User: The target is a conjugal transfer protein, with this sequence: MRKPRTAKQQLAELVTRSNDDVFLPRDFTRASPDSAEYDTVLRAARALVREGMLVRLGYGVYARTRQSPITGKPMLTAPGGLEGAVRQALDKLKVVWQPGQAAQDYNSGRSTQIPVNASFRVANRFSRKISFRGKEVVFERSEV

The starting minibinder is: QPVELTEAEKEKAAKLLKRKAGEGNDYRYRRILNGLQGKSLAKIKAIFRTIYPKLWAKFVAWDKNQ

The two are predicted to dock like this:
């Protein structure tokens, strides 16, 4: 390429080639949150969301998407879909988590009811809302 | 006129479409979707037709319910 890549082009290449399916702002840039570079990179991320390469799952949490070859709708690339994307996000945020009670009961055979929403048990201090296409993830509190 | 797969494409497609041990349907179909990145719909149809025709309807149904 003879011309410098735009911030959007650079970010698109990063997202396309990454082994990650979930990104935090620090995966996009090392710049300080108070810097102009940081703002430029986040504007690029919002542009990729508008184009359907990313979806914003919640504050500061982005997931890679691919357009369905059948319906054209955005679909998460993360293995396990939304649940898998949330696991990657929580790990990147260094949040200690367990499957939520409904998911534990189903996985162990104590319940046959498939949980309606993905659920995770997390520390009380975690307060981000995570959702995708109208499906909100349930975060259950751990002991204080 | 149907798209035909090379022998190398058949081998890759067979590995892609094969269920991995312990793999649930959602995980399998999403893995398949990711492995089909960049391919035309005609090529995708040819892959299923050649390697695993009975899986096509299930994959489409899964995709439409996402």
């Amino acid at each position: 390429m003879r011309k410098p890549r735009t911030a959007k082009q650079q970010l698109a290449e990063l997202v396309t080639r990454s082994n990650d399916d979930v990104f935090l702002p620090r995966d996009f840039t090392r710049a300080s949150p108070d810097s102009a570079e940081y703002d430029t990179v986040l504007r690029a991320a919002r542009a990729l969301v508008r184009e359907g390469m990313l979806v914003r799952l919640g504050y500061g949490v982005y997931a890679r998407t691919r357009q369905s070859p059948i319906t054209g709708k955005p679909m998460l690339t993360a293995p396990g879909g939304l649940e898998g994307a949330v696991r990657q996000a929580l790990d990147k945020l260094k949040v200690v988590w367990q499957p939520g009670q409904a998911a534990q009961d189903y996985n162990s055979g104590r319940s046959t009811q498939i949980p309606v929403n993905a659920s995770f048990r997390v520390a009380n201090r975690f307060s981000r809302k995570i959702s995708f296409r109208g499906k909100e993830v349930v975060f259950e509190r751990s002991e204080v | 006129q149907p798209v035909e797969l090379t022998e190398a494409e058949k081998e890759k497609a067979a590995k892609l479409l094969k269920r991995k041990a312990g793999e649930g349907n959602d995980y399998r179909y999403r893995r398949i979707l990711n492995g089909l990145q960049g391919k035309s719909l005609a090529k995708i149809k040819a892959i299923f037709r050649t390697i695993y025709p009975k899986l096509w309807a299930k994959f489409v149904a899964w995709d439409k319910n996402q």

Every structure and every effect on binding discussed here is a computed prediction, not a measurement.

What happens with Q37M, in the loop after the binder's second helix?

Reply: Q37M is a large predicted loss, so the starting design remains the running best. Binder Gln37 lies against target Arg66, and with methionine the complex cannot be modelled reliably. Methionine has a similar reach but no amide, which suggests that a polar tip matters beside this arginine.

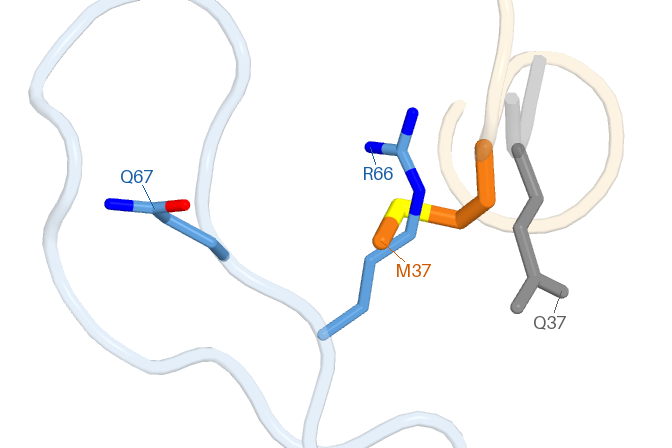
Q37M overlaid on the earlier pose near target Arg66 and Gln67, with the old side chain gray, the new one orange and target residues blue. Only one of the repeated predictions is pictured each time, with dashes for its possible hydrogen bonds; only those that persist from model to model count as bonds in the text.

User: What about D63H, in the binder's fourth helix?

Reply: It is computed to be strongly unfavorable and is dropped. Binder Asp63 hydrogen-bonds to target Ser68 and touches Ile70 and Met75, whereas the histidine variant has no dependable placement. In these surroundings, a bulkier, mostly neutral ring may be a poor substitute for the small carboxylate.

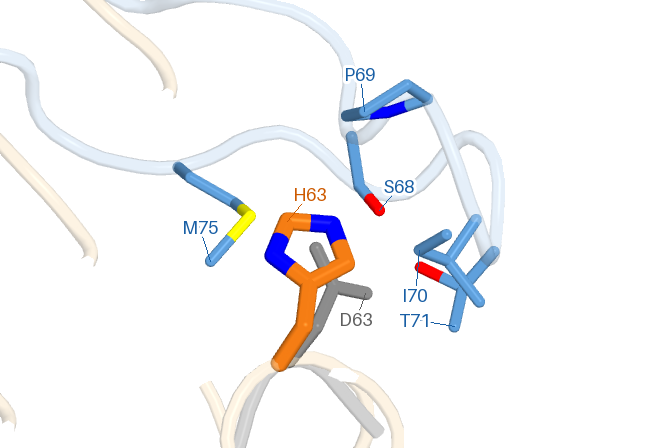
D63H on the earlier pose, with target Ser68, Pro69, Ile70, Thr71 and Met75.

User: How does L33E, in the second helix, fare?

Reply: This replacement is predicted to be very damaging and is not kept. Binder Leu33 nestles against target Arg66, Pro69 and Met75; with glutamate, the binding arrangement becomes uncertain. Although glutamate could in principle pair with the arginine, burying a charge beside proline and methionine probably costs too much.

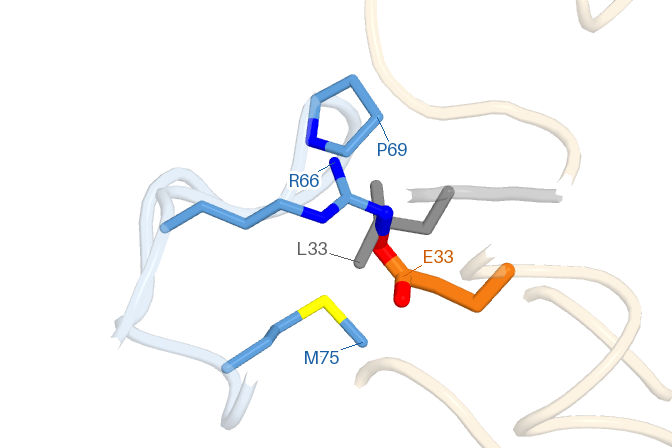
L33E beside target Arg66, Pro69 and Met75.

User: And R30G, in the same helix?

Reply: R30G brings a large predicted loss, leaving the running best unchanged. Binder Arg30 donates a hydrogen bond to the backbone of target Leu76 and rests against Gly81. The variant cannot be placed with confidence. Glycine has no side chain to reach that backbone, and its flexibility may also weaken the helix.

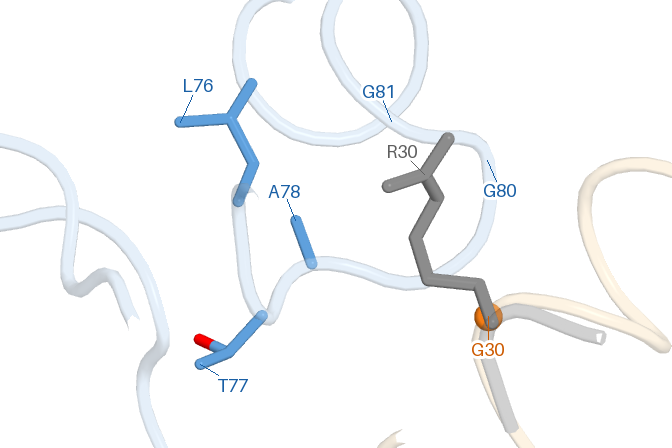
R30G with target Leu76, Thr77, Ala78, Gly80 and Gly81.

User: What if R30E and D63V come together?

Reply: The pair is computed to be highly unfavorable and is discarded. The binder gives up the side chains that hydrogen-bond to target Leu76 and Ser68, and no trustworthy arrangement emerges. Glutamate reverses the charge at position 30, while valine offers no polar group at 63. Either could be responsible, and this step does not separate them.

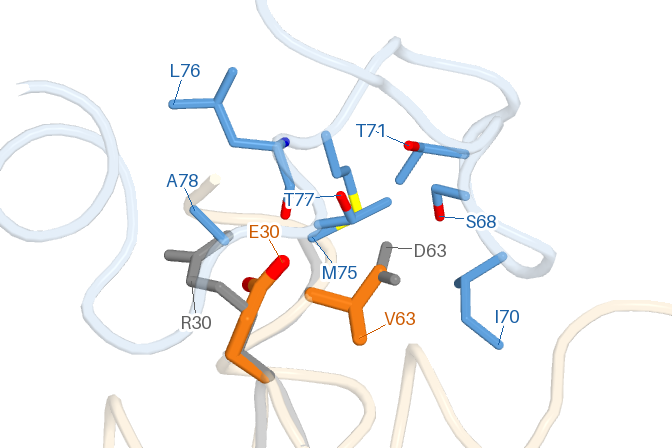
R30E and D63V on the earlier pose, near target Ser68, Ile70, Met75 and Leu76.

User: What does Y27A do in the second helix?

Reply: It is a predicted loss, though less severe than the preceding ones, and tyrosine stays. Binder Tyr27 covers Pro79 and Gly80 in a target loop, and with alanine the docking is unclear. A flat ring suits proline and the exposed backbone at glycine, a surface that a methyl group is probably too small to cover.

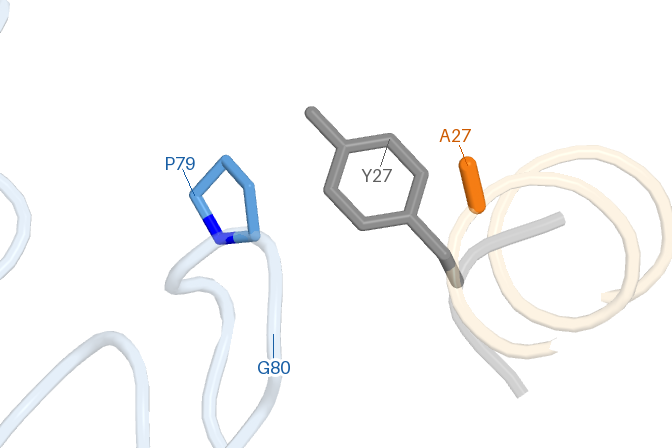
Y27A next to target Pro79 and Gly80.

User: And D26S, one residue earlier?

Reply: D26S is computed to be favorable and joins the running best. Binder Asp26 only grazes target Gly80 and Gly81, and Ser26 makes no consistent contact with the target. Elsewhere, the backbone of binder Leu33 gains a hydrogen bond to target Arg66. Removing a charge from the rim may help the helix settle, but the local contacts do not explain the gain.

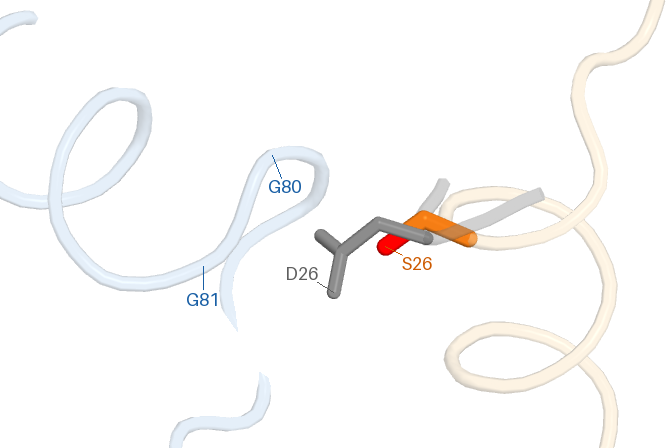
D26S near target Gly80 and Gly81.

User: With serine in place, what comes of L33F?

Reply: L33F is a predicted gain and is carried forward with D26S. Binder Leu33 touches target Pro69 and Met75, while Phe33 spreads across Arg66 and Gln67 as well. The backbone hydrogen bonds from binder residues 33 and 36 to target Arg66 give way to bonds from the side chains of binder Asn34 and Gln37. Binder Phe59 also comes into contact with target Ile70. The broader ring seems to fill this patch better and adjust how its neighbors meet the target.

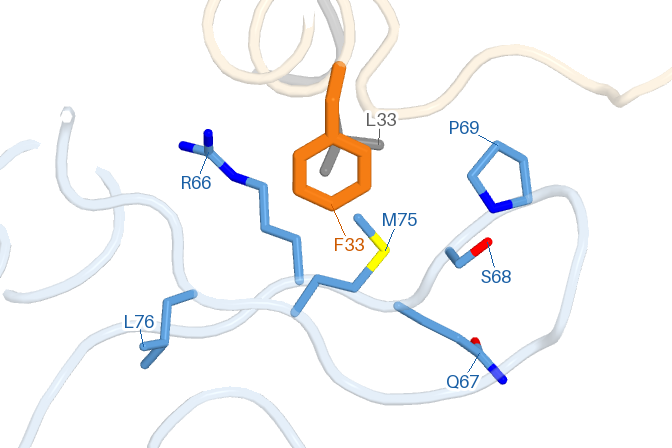
L33F among target Arg66, Gln67, Pro69 and Met75.

User: How does F59N, in the fourth helix, compare with that design?

Reply: It is predicted to be severely damaging, so the running best keeps Phe59. That ring leans on target Ile70, and the asparagine variant has no well-defined position on the target. A small polar amide is probably a poor partner for isoleucine's hydrocarbon side chain.

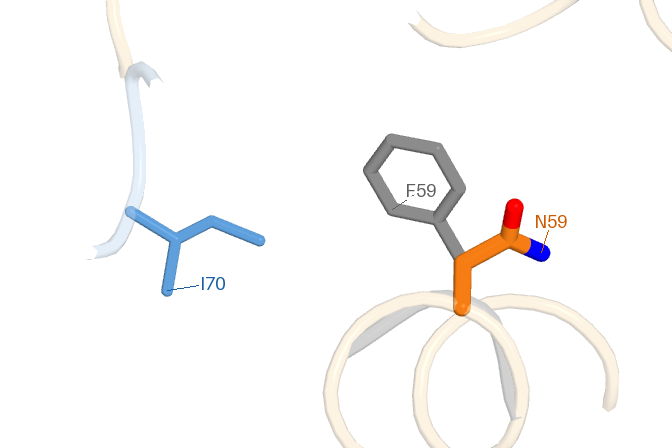
F59N on the earlier pose, beside target Ile70.

User: What about N34Y, back in the second helix?

Reply: The result is a large predicted loss, and the replacement is dropped. Binder Asn34 hydrogen-bonds to target Arg66 and to the backbone of Thr77, and also sits against that threonine. With tyrosine, the modelled complex is unreliable. The ring is probably too bulky to bridge these partners as the compact amide does.

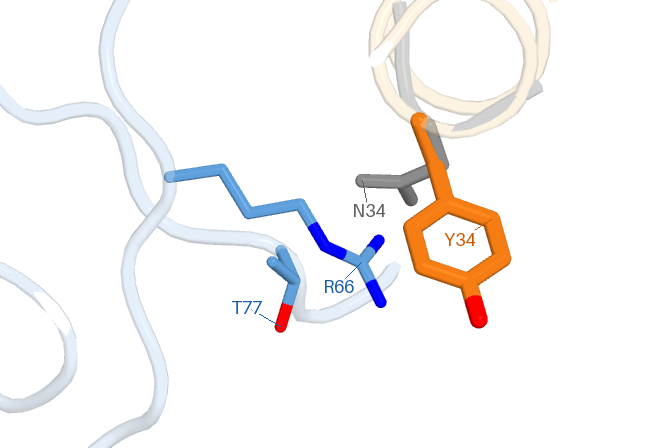
N34Y on the earlier pose, with target Arg66 and Thr77.

User: And N34Q at the same position?

Reply: N34Q is also computed to be strongly unfavorable, so Asn34 stays. Glutamine retains the amide that links the binder to target Arg66 and Thr77, yet yields no convincing complex. Since it is only one methylene longer, this result and the tyrosine one suggest that the site needs a short side chain with precisely placed polar atoms.

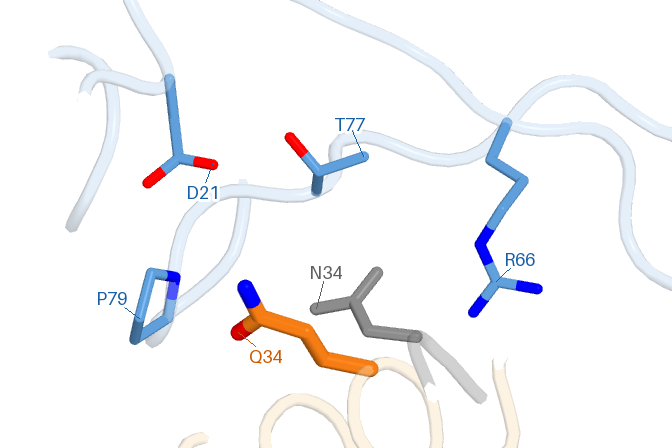
N34Q with target Asp21, Arg66, Thr77 and Pro79.

User: What happens with F33V?

Reply: A large predicted loss follows, and phenylalanine is retained. Binder Phe33 spans target Arg66, Gln67, Pro69 and Met75, while the valine variant's placement is in doubt. Valine is short and branches close to the backbone, which also suits helices poorly. Taken with leucine and glutamate, it suggests that this position needs both size and nonpolar character.

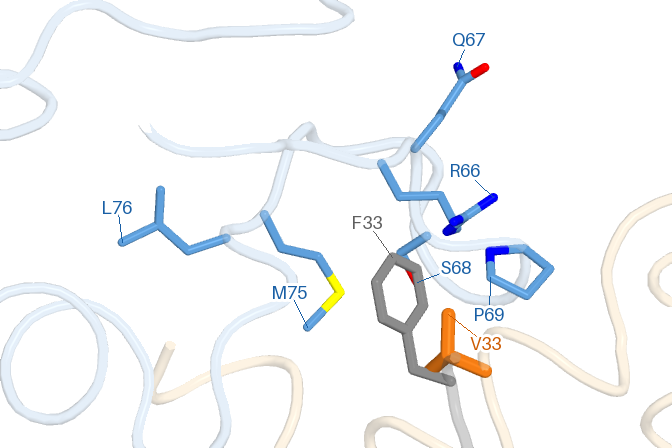
F33V among target Arg66, Gln67, Pro69 and Met75.

User: How does Q37M behave on the present running best?

Reply: Again it is predicted to be very damaging and is not kept. This time the contacts can be read: binder Met37 still lies against target Arg66 but cannot make glutamine's hydrogen bond. Binder Asn34 also loses its bond to that arginine, and binder Trp56 parts from target Ile70. The amide therefore appears to support a wider network that simple contact cannot maintain.

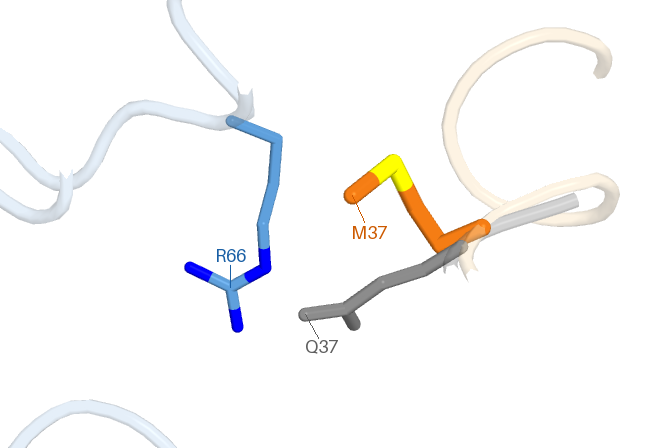
Q37M beside target Arg66.

User: What does W56I do in the fourth helix?

Reply: W56I is computed to be highly unfavorable, so the running best stands. Binder Trp56 presses against target Ile70, and with isoleucine no reliable binding geometry is found. The replacement is still hydrophobic, so the likely problem is losing the reach and broad face of the indole ring.

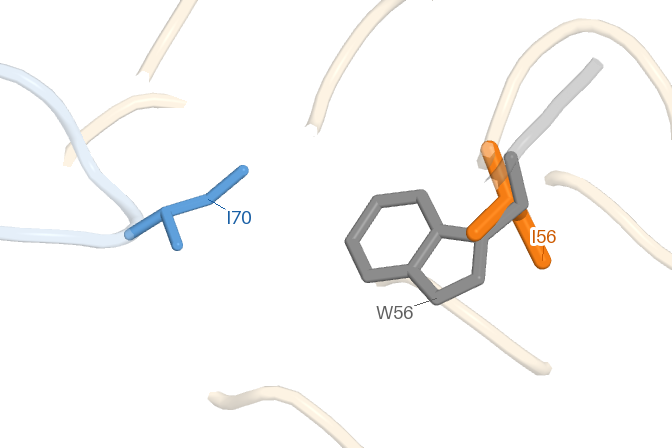
W56I on the earlier pose, next to target Ile70.

User: What about F33L together with Q37M?

Reply: Together they give a large predicted loss, and neither is adopted. The binder loses both the ring spanning target Arg66, Gln67, Pro69 and Met75 and the Gln37 amide that bonds to Arg66, and its position becomes uncertain. Earlier steps favor Phe33 over leucine and Gln37 over methionine, so both replacements plausibly contribute.

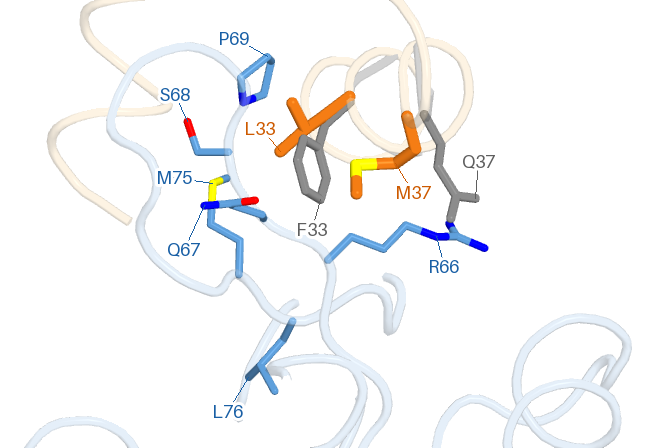
F33L and Q37M on the earlier pose, near target Arg66, Gln67, Pro69 and Met75.

User: And F33L together with D63H?

Reply: This combination is predicted to be severely damaging and is set aside. It shrinks the binder side chain facing target Pro69 and Met75 and replaces the aspartate bonded to target Ser68. The resulting model is too uncertain to show new contacts. The outcome agrees with earlier steps at both positions, although the share of each is unknown.

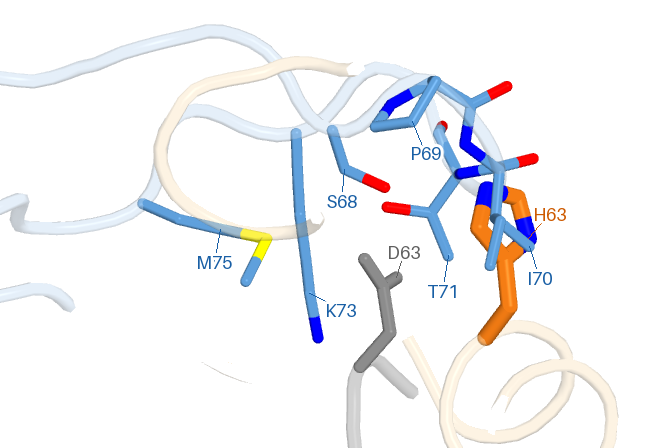
D63H on the earlier pose, with target Ser68, Pro69, Ile70, Lys73 and Met75.

User: And F59W together with D63H?

Reply: This pair is predicted to be advantageous, and both enter the running best. Binder Trp59 keeps the contact with target Ile70 that phenylalanine makes, using a larger ring. Binder His63 preserves aspartate's hydrogen bond to target Ser68 and its contacts with Ile70 and Met75, and now also fits closely against Ser68 and Pro69.

Histidine can combine hydrogen bonding with ring packing, which may suit this partly polar, partly greasy stretch. Yet both earlier His63 variants, which carry Leu33 and Phe59, are large predicted losses. Its effect may therefore depend on Phe33, Trp59 or both. Neither replacement is tested alone on the Phe33 design, so the gain belongs to the pair.

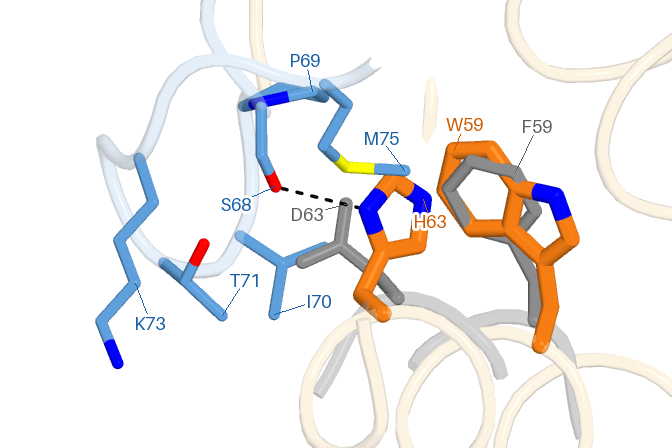
D63H and F59W with target Ser68, Pro69, Ile70, Lys73 and Met75.

User: Which design is best overall?

Reply: It is the one carrying D26S, L33F, F59W and D63H: QPVELTEAEKEKAAKLLKRKAGEGNSYRYRRIFNGLQGKSLAKIKAIFRTIYPKLWAKWVAWHKNQ

It represents a large predicted gain over the start, and its interface is modelled with confidence. The binder's second helix and the following loop engage target Arg66 and the stretch from Met75 to Gly81, with binder Tyr27 also hydrogen-bonding to target Arg87. The fourth helix meets target Ser68, Pro69, Ile70 and Met75.

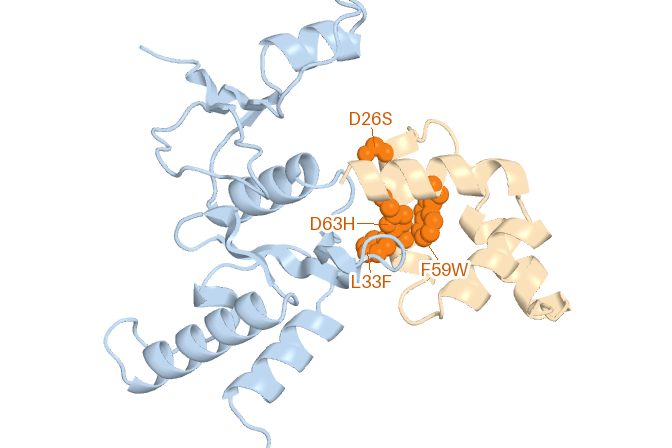
The whole final complex, with the target pale blue, the binder pale orange and side chains that differ from the start as orange spheres.

User: So what does this target want from a binder?

Reply: The predictions favor broad nonpolar cover over target Pro69, Ile70 and Met75. On the binder, that means phenylalanine at 33, tryptophan at 56 and an aromatic ring at 59, with Tyr27 covering target Pro79 and Gly80 nearby. Binder Ile44, Val60, Trp62 and Gln66 also make contact, though no step tests them.

They also favor well-placed polar groups: binder Arg30 reaching the backbone of target Leu76, binder Asn34 and Gln37 bonding to target Arg66, and a partner for target Ser68 at binder position 63. That partner can be aspartate, or histidine when accompanied by Phe33 and Trp59. At binder position 26, on the rim, serine is preferred to aspartate.

The predictions argue against shrinking the binder's aromatic side chains, putting a negative charge at 33, removing Arg30, enlarging Asn34 or trading the amide at 37 for methionine. Even similar side chains can fare very differently, and a replacement that is computed to be unfavorable in one design can be part of a predicted gain in another.